Nanobody variants against a Chryseobacterium plasmid stabilization protein

The target was a plasmid stabilization protein from the Chryseobacterium group: MTWTNKQIVSLLQDVNKVTLDLKNGKFNQFQRYSKDIRSALIGKKHVRMYFRKENESQIRILLFFDMRQNPEKIIDLLR

The starting nanobody, numbered sequentially like the target, was: EVQLVESGGRLVRTGGSLRLSCAASGFTISEAFVGWFRQAPGKEREVVAAIGEIGGFRWHADSVKGRFTISRDNAKNTVYLQMNSLKPEDTAVYYCAAVHLIIRLDDPPVYWGQGTQVTVSS

A model of the two together, with the target as the first chain:
Amino acid sequence: MTWTNKQIVSLLQDVNKVTLDLKNGKFNQFQRYSKDIRSALIGKKHVRMYFRKENESQIRILLFFDMRQNPEKIIDLLR
Amino acid sequence: EVQLVESGGRLVRTGGSLRLSCAASGFTISEAFVGWFRQAPGKEREVVAAIGEIGGFRWHADSVKGRFTISRDNAKNTVYLQMNSLKPEDTAVYYCAAVHLIIRLDDPPVYWGQGTQVTVSS
């Protein structure tokens, strides 16, 4: 199963939008995975981006998860 | 400062081969999601190939699958696009773009290069 051109273009647009929201202090609006890890649906809702707040000015993208994959892989990939 | 610099674009004949380079400075390319894009005159920019460290991601558009190959050389901090069996419809300005996995909120989240022209003649 392969990604489409539109999904990849959307992914870049959505990363930009998520980053803007985070600059405006909106970290808590994103779905919580754990204490420090949140997620957002991106790429036409086919990809879930997991990210961690490293400090007040920096985040780290941990994973772009294709929602068509087995959810058990999330645990292994986020270790 | 972060920069992406494309190089290698030139005029080639149909059926020829060409290798594009996207050299990164100011960040480590292995810590980024990187894509090659192209834009022909009068057309929308499209993604051609992408590579990422997370999950071993590697992807090629159907229009170039089997002909183009994206790769990365971490020692040179560079991403490549090997283009074989070139066709006139591959004529475009080719851009690389990157999302660094560590995003400083004061910085833009997506970096773009300035582009390199590829022209495929009959």

All structures and binding outcomes here are computational predictions, and none has been measured.

The first mutant carried Trp59Ser in CDR2. The tryptophan had rested against target Trp3, Asn5 and Ile8 and hydrogen-bonded to the Trp3 backbone. Predicted affinity was essentially unchanged, and the starting design remained the template. Serine kept only the hydrogen bond, suggesting that the ring's packing was dispensable.

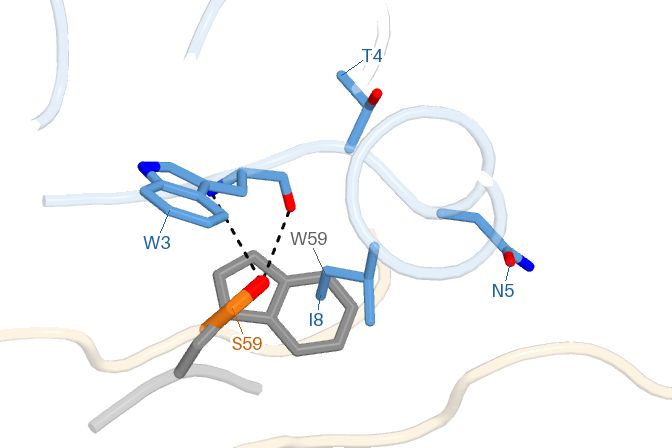
Trp59Ser beside target Trp3, Asn5 and Ile8, with the old side chain gray, the new one orange and target residues blue. Each close-up shows one of several predicted models, with close polar atoms joined by dashes; the text goes by what most predictions agree on, which may be fewer bonds.

The second mutant combined Phe57Tyr in CDR2 with Leu101Pro and Ile102Asn in CDR3. On the target, the phenylalanine had touched Trp3, the leucine Ile61, and the isoleucine Gln58 and Arg60. The modelled interface improved, and this became the template. Tyr57 lay along the target's first three residues, hydrogen-bonding to the Met1 and Trp3 backbones. Pro101 preserved a backbone bond to target Ile61, and Asn102 hydrogen-bonded to target Arg60. Elsewhere, binder Glu31 formed a salt bridge with that arginine, Phe33 reached target Trp3, and Glu53 bonded to the backbone of target Phe64. The added polar contacts probably helped, though no single change could be credited.

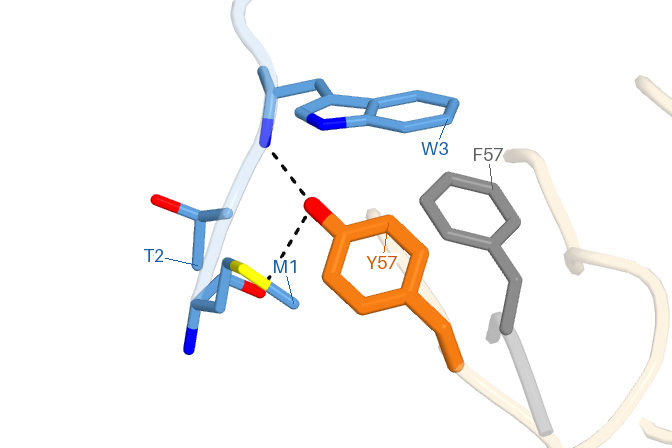
Phe57Tyr beside target Met1, Thr2 and Trp3.

Arg104Lys altered a CDR3 residue lying against target Gln58. It was predicted to be tolerated, without benefit, and was not kept. Lysine made the same contact, as might be expected of another long, positive side chain.

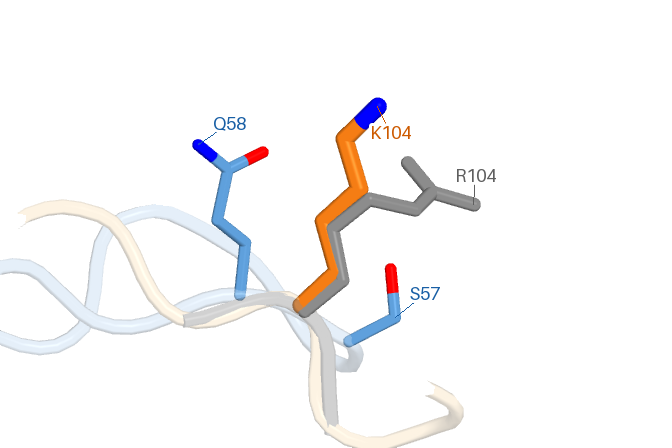
Arg104Lys with target Ser57 and Gln58.

Glu31Met and Phe33Gly in CDR1 came with Pro101Gln. The glutamate had paired with target Arg60, the phenylalanine had nestled among target Trp3, Ile8, Leu11 and Phe64, and the proline had bonded to target Ile61. Predicted affinity decreased sharply. The mutant could not be placed reliably, but removing both a charge and a well-surrounded ring was a plausible cause.

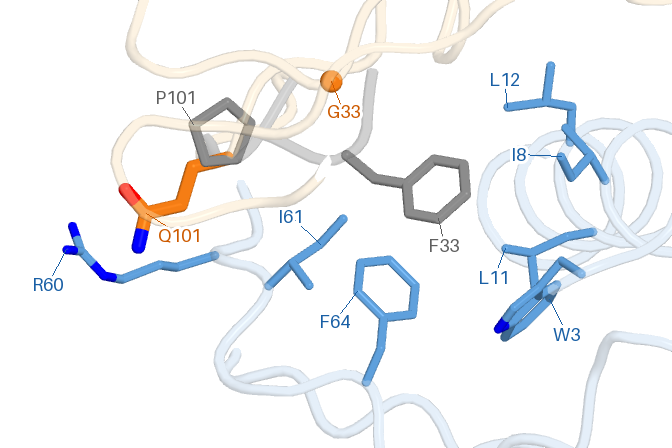
Pro101Gln and Phe33Gly among target Trp3, Ile8, Arg60, Ile61 and Phe64.

Val99Leu and Pro101Leu changed CDR3 residues that met target Phe64 and the Ile61 backbone, respectively. The pair was computed to be unfavorable. Leu99 reached target Val15, and both leucines touched target Ile61, but the salt bridge disappeared and binder Phe33 lost target Trp3 and Leu11. The extra bulk may have displaced CDR1.

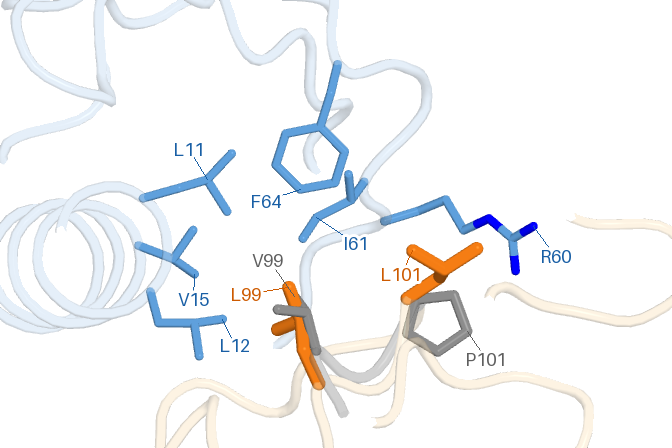
Val99Leu and Pro101Leu near target Val15, Ile61 and Phe64.

The next mutant joined Tyr57Trp to the CDR3 changes Leu105Thr and Pro109Gln. The tyrosine had held the target's N-terminus, the leucine had contacted target Leu22, Lys23, Ser57 and Ile59, and the proline had sat on Val15, Asn16 and Thr19 of the target helix. The modelled interface deteriorated severely. No dependable binding geometry emerged, so the loss of nonpolar packing along the helix was only a possible explanation.

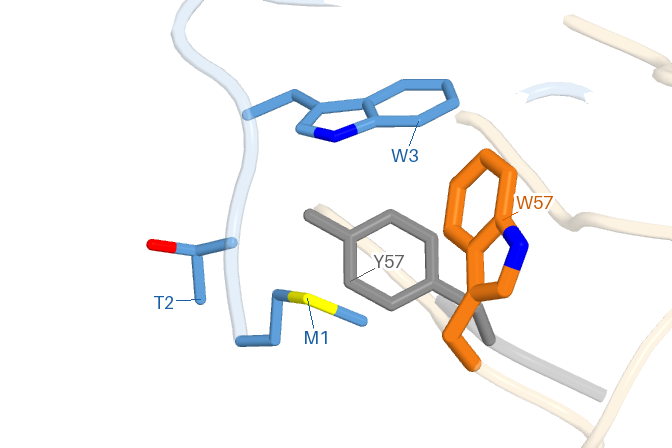
Tyr57Trp, overlaid on the template's pose, with target Met1, Thr2 and Trp3.

Trp59Ser then returned alongside His100Pro in CDR3. The tryptophan had covered target Trp3, Thr4, Asn5 and Ile8, whereas the histidine only grazed target Ile61. Predicted affinity increased, and both changes entered the template. Ser59 touched target Trp3 and bonded to its backbone, while Pro100 stayed peripheral. Binder Tyr57 traded some N-terminal contacts for packing against target Asp66 and a hydrogen bond to target Gln69. Since serine alone had been neutral earlier, proline may have helped by stiffening the loop, although the background also differed.

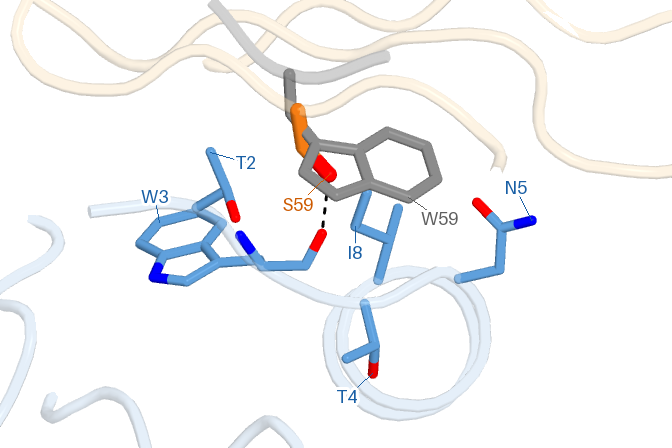
Trp59Ser with target Thr2, Trp3, Thr4, Asn5 and Ile8.

Ile103Leu and Leu105Asn replaced CDR3 residues whose backbones paired with target Ile59 and Ser57. The isoleucine had also leaned on target Ile59 and Ile61, and the leucine had reached target Thr19, Leu22 and Lys23. Together they were predicted to be highly damaging. No trustworthy complex was obtained, but a polar amide would probably suit the space between helix and strand poorly.

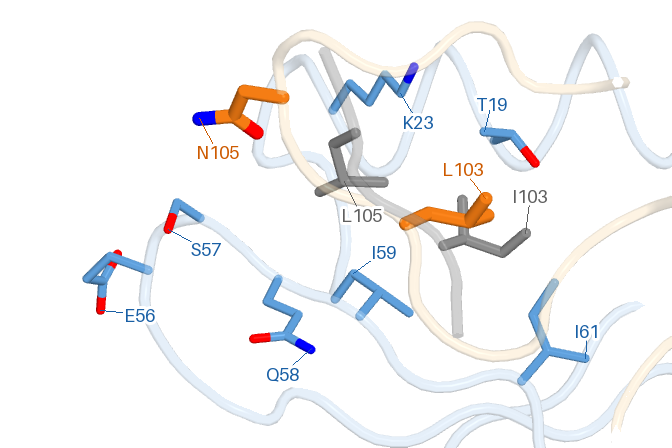
Leu105Asn and Ile103Leu near target Thr19, Lys23, Ser57, Ile59 and Ile61.

Leu105Ser and Pro109Leu changed two residues that together spanned the target helix from Val15 to Lys23. A large decrease in predicted affinity followed. The new contacts were uncertain; serine may have left a gap, and leucine would lack proline's restraint on the loop.

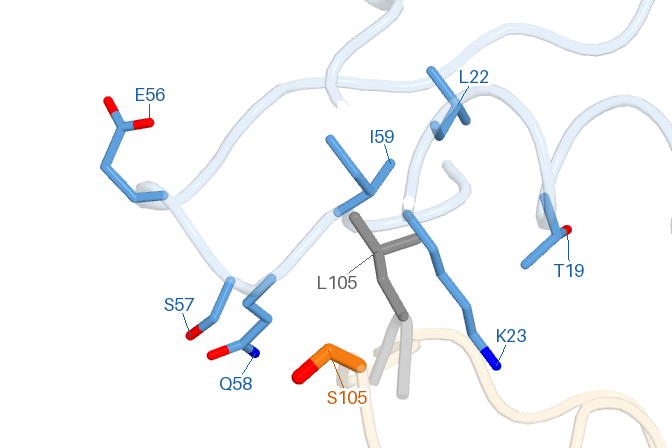
Leu105Ser beside target Thr19, Leu22, Lys23, Ser57 and Ile59.

Another mutant carried Phe33Val, Pro100Ile and Pro101Tyr. The phenylalanine had touched target Trp3, Ile8, Leu11, Leu12 and Phe64, and the prolines lay by the target strand around Ile61. The combination was computed to be strongly unfavorable. Val33 retained only target Phe64, Ile100 remained marginal, and Tyr101 settled against target Ile61. Valine was probably too small for the hydrophobic patch, though losing both prolines could also have mattered.

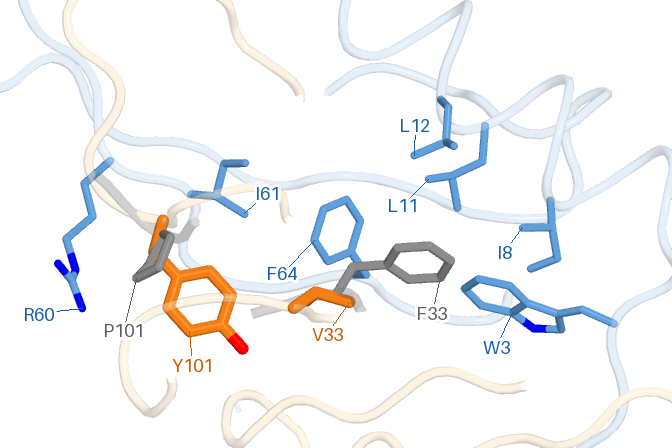
Phe33Val and Pro101Tyr among target Trp3, Ile8, Leu12, Ile61 and Phe64.

Glu53Ser in CDR2, Ser59Trp and Pro109Ser altered the binder's contacts with target Phe64, Trp3 and the helix, respectively. The modelled interface deteriorated. Ser53 and Trp59 lacked their predecessors' hydrogen bonds to the target backbone, while Ser109 bonded to target Asn16 but left Val15. The new bond apparently could not offset the losses.

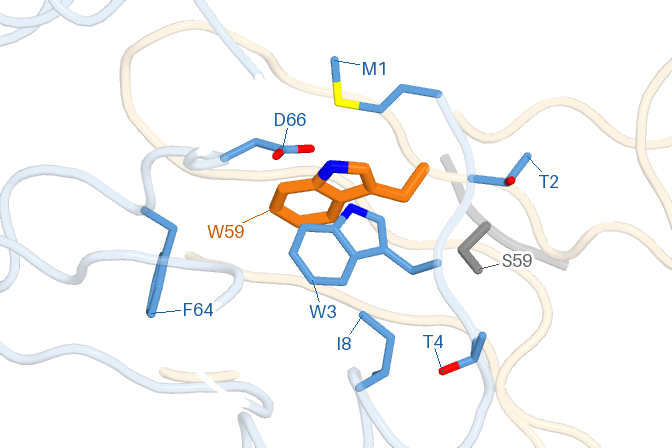
Ser59Trp near target Thr2, Trp3, Ile8 and Phe64.

Phe33Tyr, alone, added a hydroxyl to the ring seated in the target's hydrophobic patch. Predicted affinity decreased. Tyrosine kept target Trp3 and Phe64 but lost Ile8, Leu11 and Leu12, and binder Ser59 let go of target Trp3. The patch seemed to have little room for a polar group.

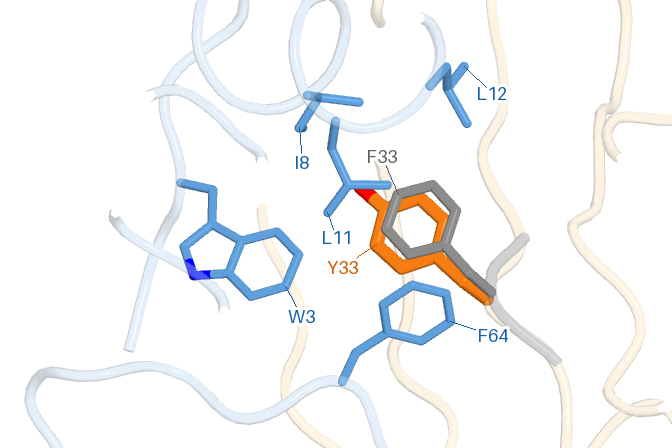
Phe33Tyr with target Trp3, Ile8, Leu11, Leu12 and Phe64.

Gly52Asp placed a side chain at a CDR2 position that had no consistent target contact. It was predicted to be advantageous and joined the template. Aspartate merely brushed target Phe64, and binder Glu53 lost its hold on that residue, so the contacts did not explain the gain.

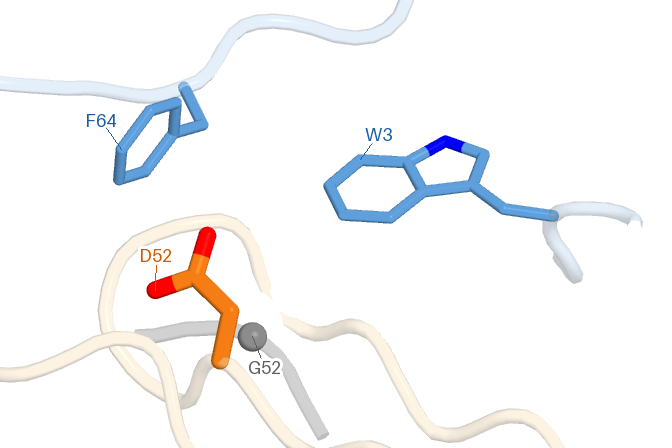
Gly52Asp near target Trp3 and Phe64.

Pro101Asp, Arg104Thr and Pro109Leu replaced residues resting on target Arg60, Gln58 and the helix, respectively. The modelled interface deteriorated greatly. Asp101 formed a salt bridge with target Arg60, but binder Glu31 and Asn102 lost their bonds to it. Thr104 hydrogen-bonded to target Gln58, and Leu109 lost target Thr19. The new acid may simply have competed for an arginine that was already engaged.

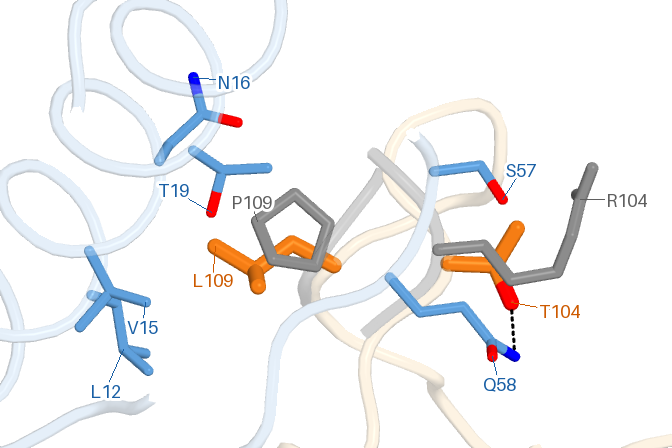
Pro109Leu and Arg104Thr beside target Val15, Asn16, Thr19 and Gln58.

Asp52Trp was paired with Pro109Leu. The aspartate had scarcely reached target Phe64, while the proline had covered target Val15, Asn16 and Thr19. This mutant was computed to be unfavorable. Trp52 contacted target Leu11, Leu12 and Phe64, but binder Phe33 lost target Trp3 and Phe64, and framework Phe37 lost target Leu12. Leu109 again missed target Thr19. The indole may have crowded rings that already served the patch.

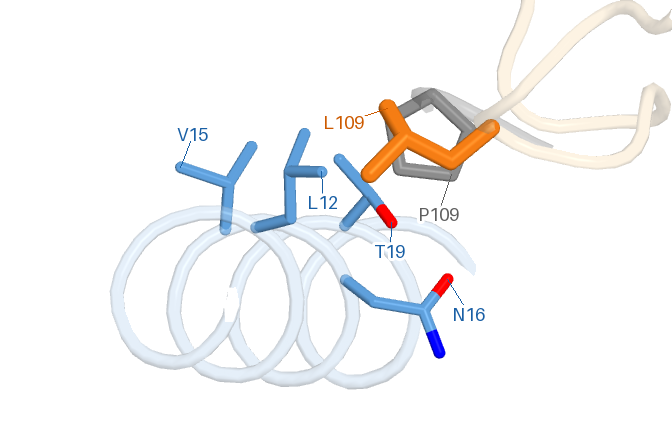
Pro109Leu with target Leu12, Val15, Asn16 and Thr19.

Ser59Trp and Pro101Leu were combined with Val110Asp in CDR3. The serine had met target Thr2 and Trp3, the proline target Arg60 and Ile61, and the valine target Leu12. Predicted affinity decreased steeply. Trp59 and Leu101 added packing, but Asp110 exchanged target Leu12 for a hydrogen bond to Asn16, and binder Phe33 lost target Ile8 and Leu12. A charge beside this nonpolar surface may have contributed.

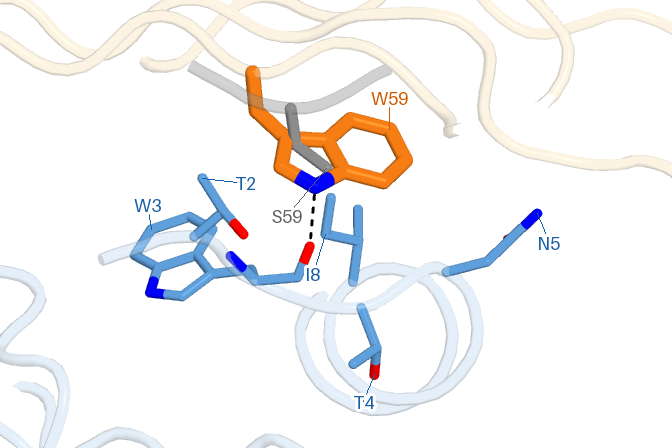
Ser59Trp beside target Thr2, Trp3 and Ile8.

The best design carried Gly52Asp, Phe57Tyr, Trp59Ser, His100Pro, Leu101Pro and Ile102Asn, and its confidently modelled interface was far better than the starting one. Its sequence was: EVQLVESGGRLVRTGGSLRLSCAASGFTISEAFVGWFRQAPGKEREVVAAIDEIGGYRSHADSVKGRFTISRDNAKNTVYLQMNSLKPEDTAVYYCAAVPPNIRLDDPPVYWGQGTQVTVSS

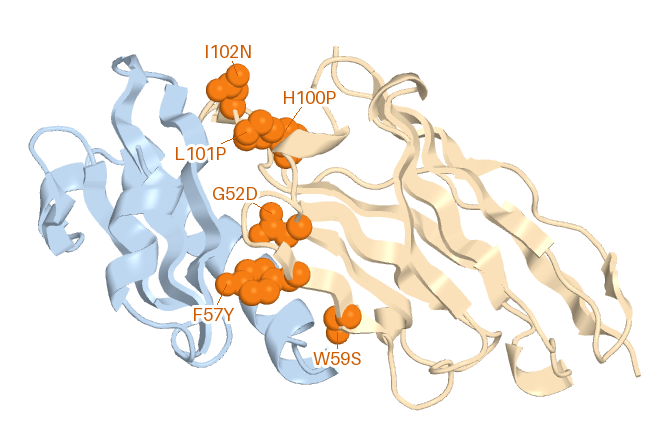
The whole final complex, with the target pale blue, the binder pale orange and side chains that differ from the start as orange spheres.

The predictions favored a binder that covered the target's helix with nonpolar side chains and paired with its strand. Phenylalanine suited binder position 33, against target Trp3, Ile8, Leu12 and Phe64, with support from binder Phe37, Val47 and Val110. In CDR3, Pro101, Ile103 and Leu105 made backbone bonds to target Ile61, Ile59 and Ser57, while binder Leu105 and Pro109 lay on the helix, although these positions were only changed in combinations. Around this core, the favored partners were polar: Glu31 and Asn102 for target Arg60, and Tyr57 and a small Ser59 for the target's N-terminus. Aspartate was preferred at binder position 52, for unclear reasons.

The predictions argued against a hydroxyl on the ring at binder position 33. Less directly, they disfavored small residues there, polar residues at 105 or 110, replacement of the CDR3 prolines, and added bulk or charge that gained contacts at the expense of existing ones.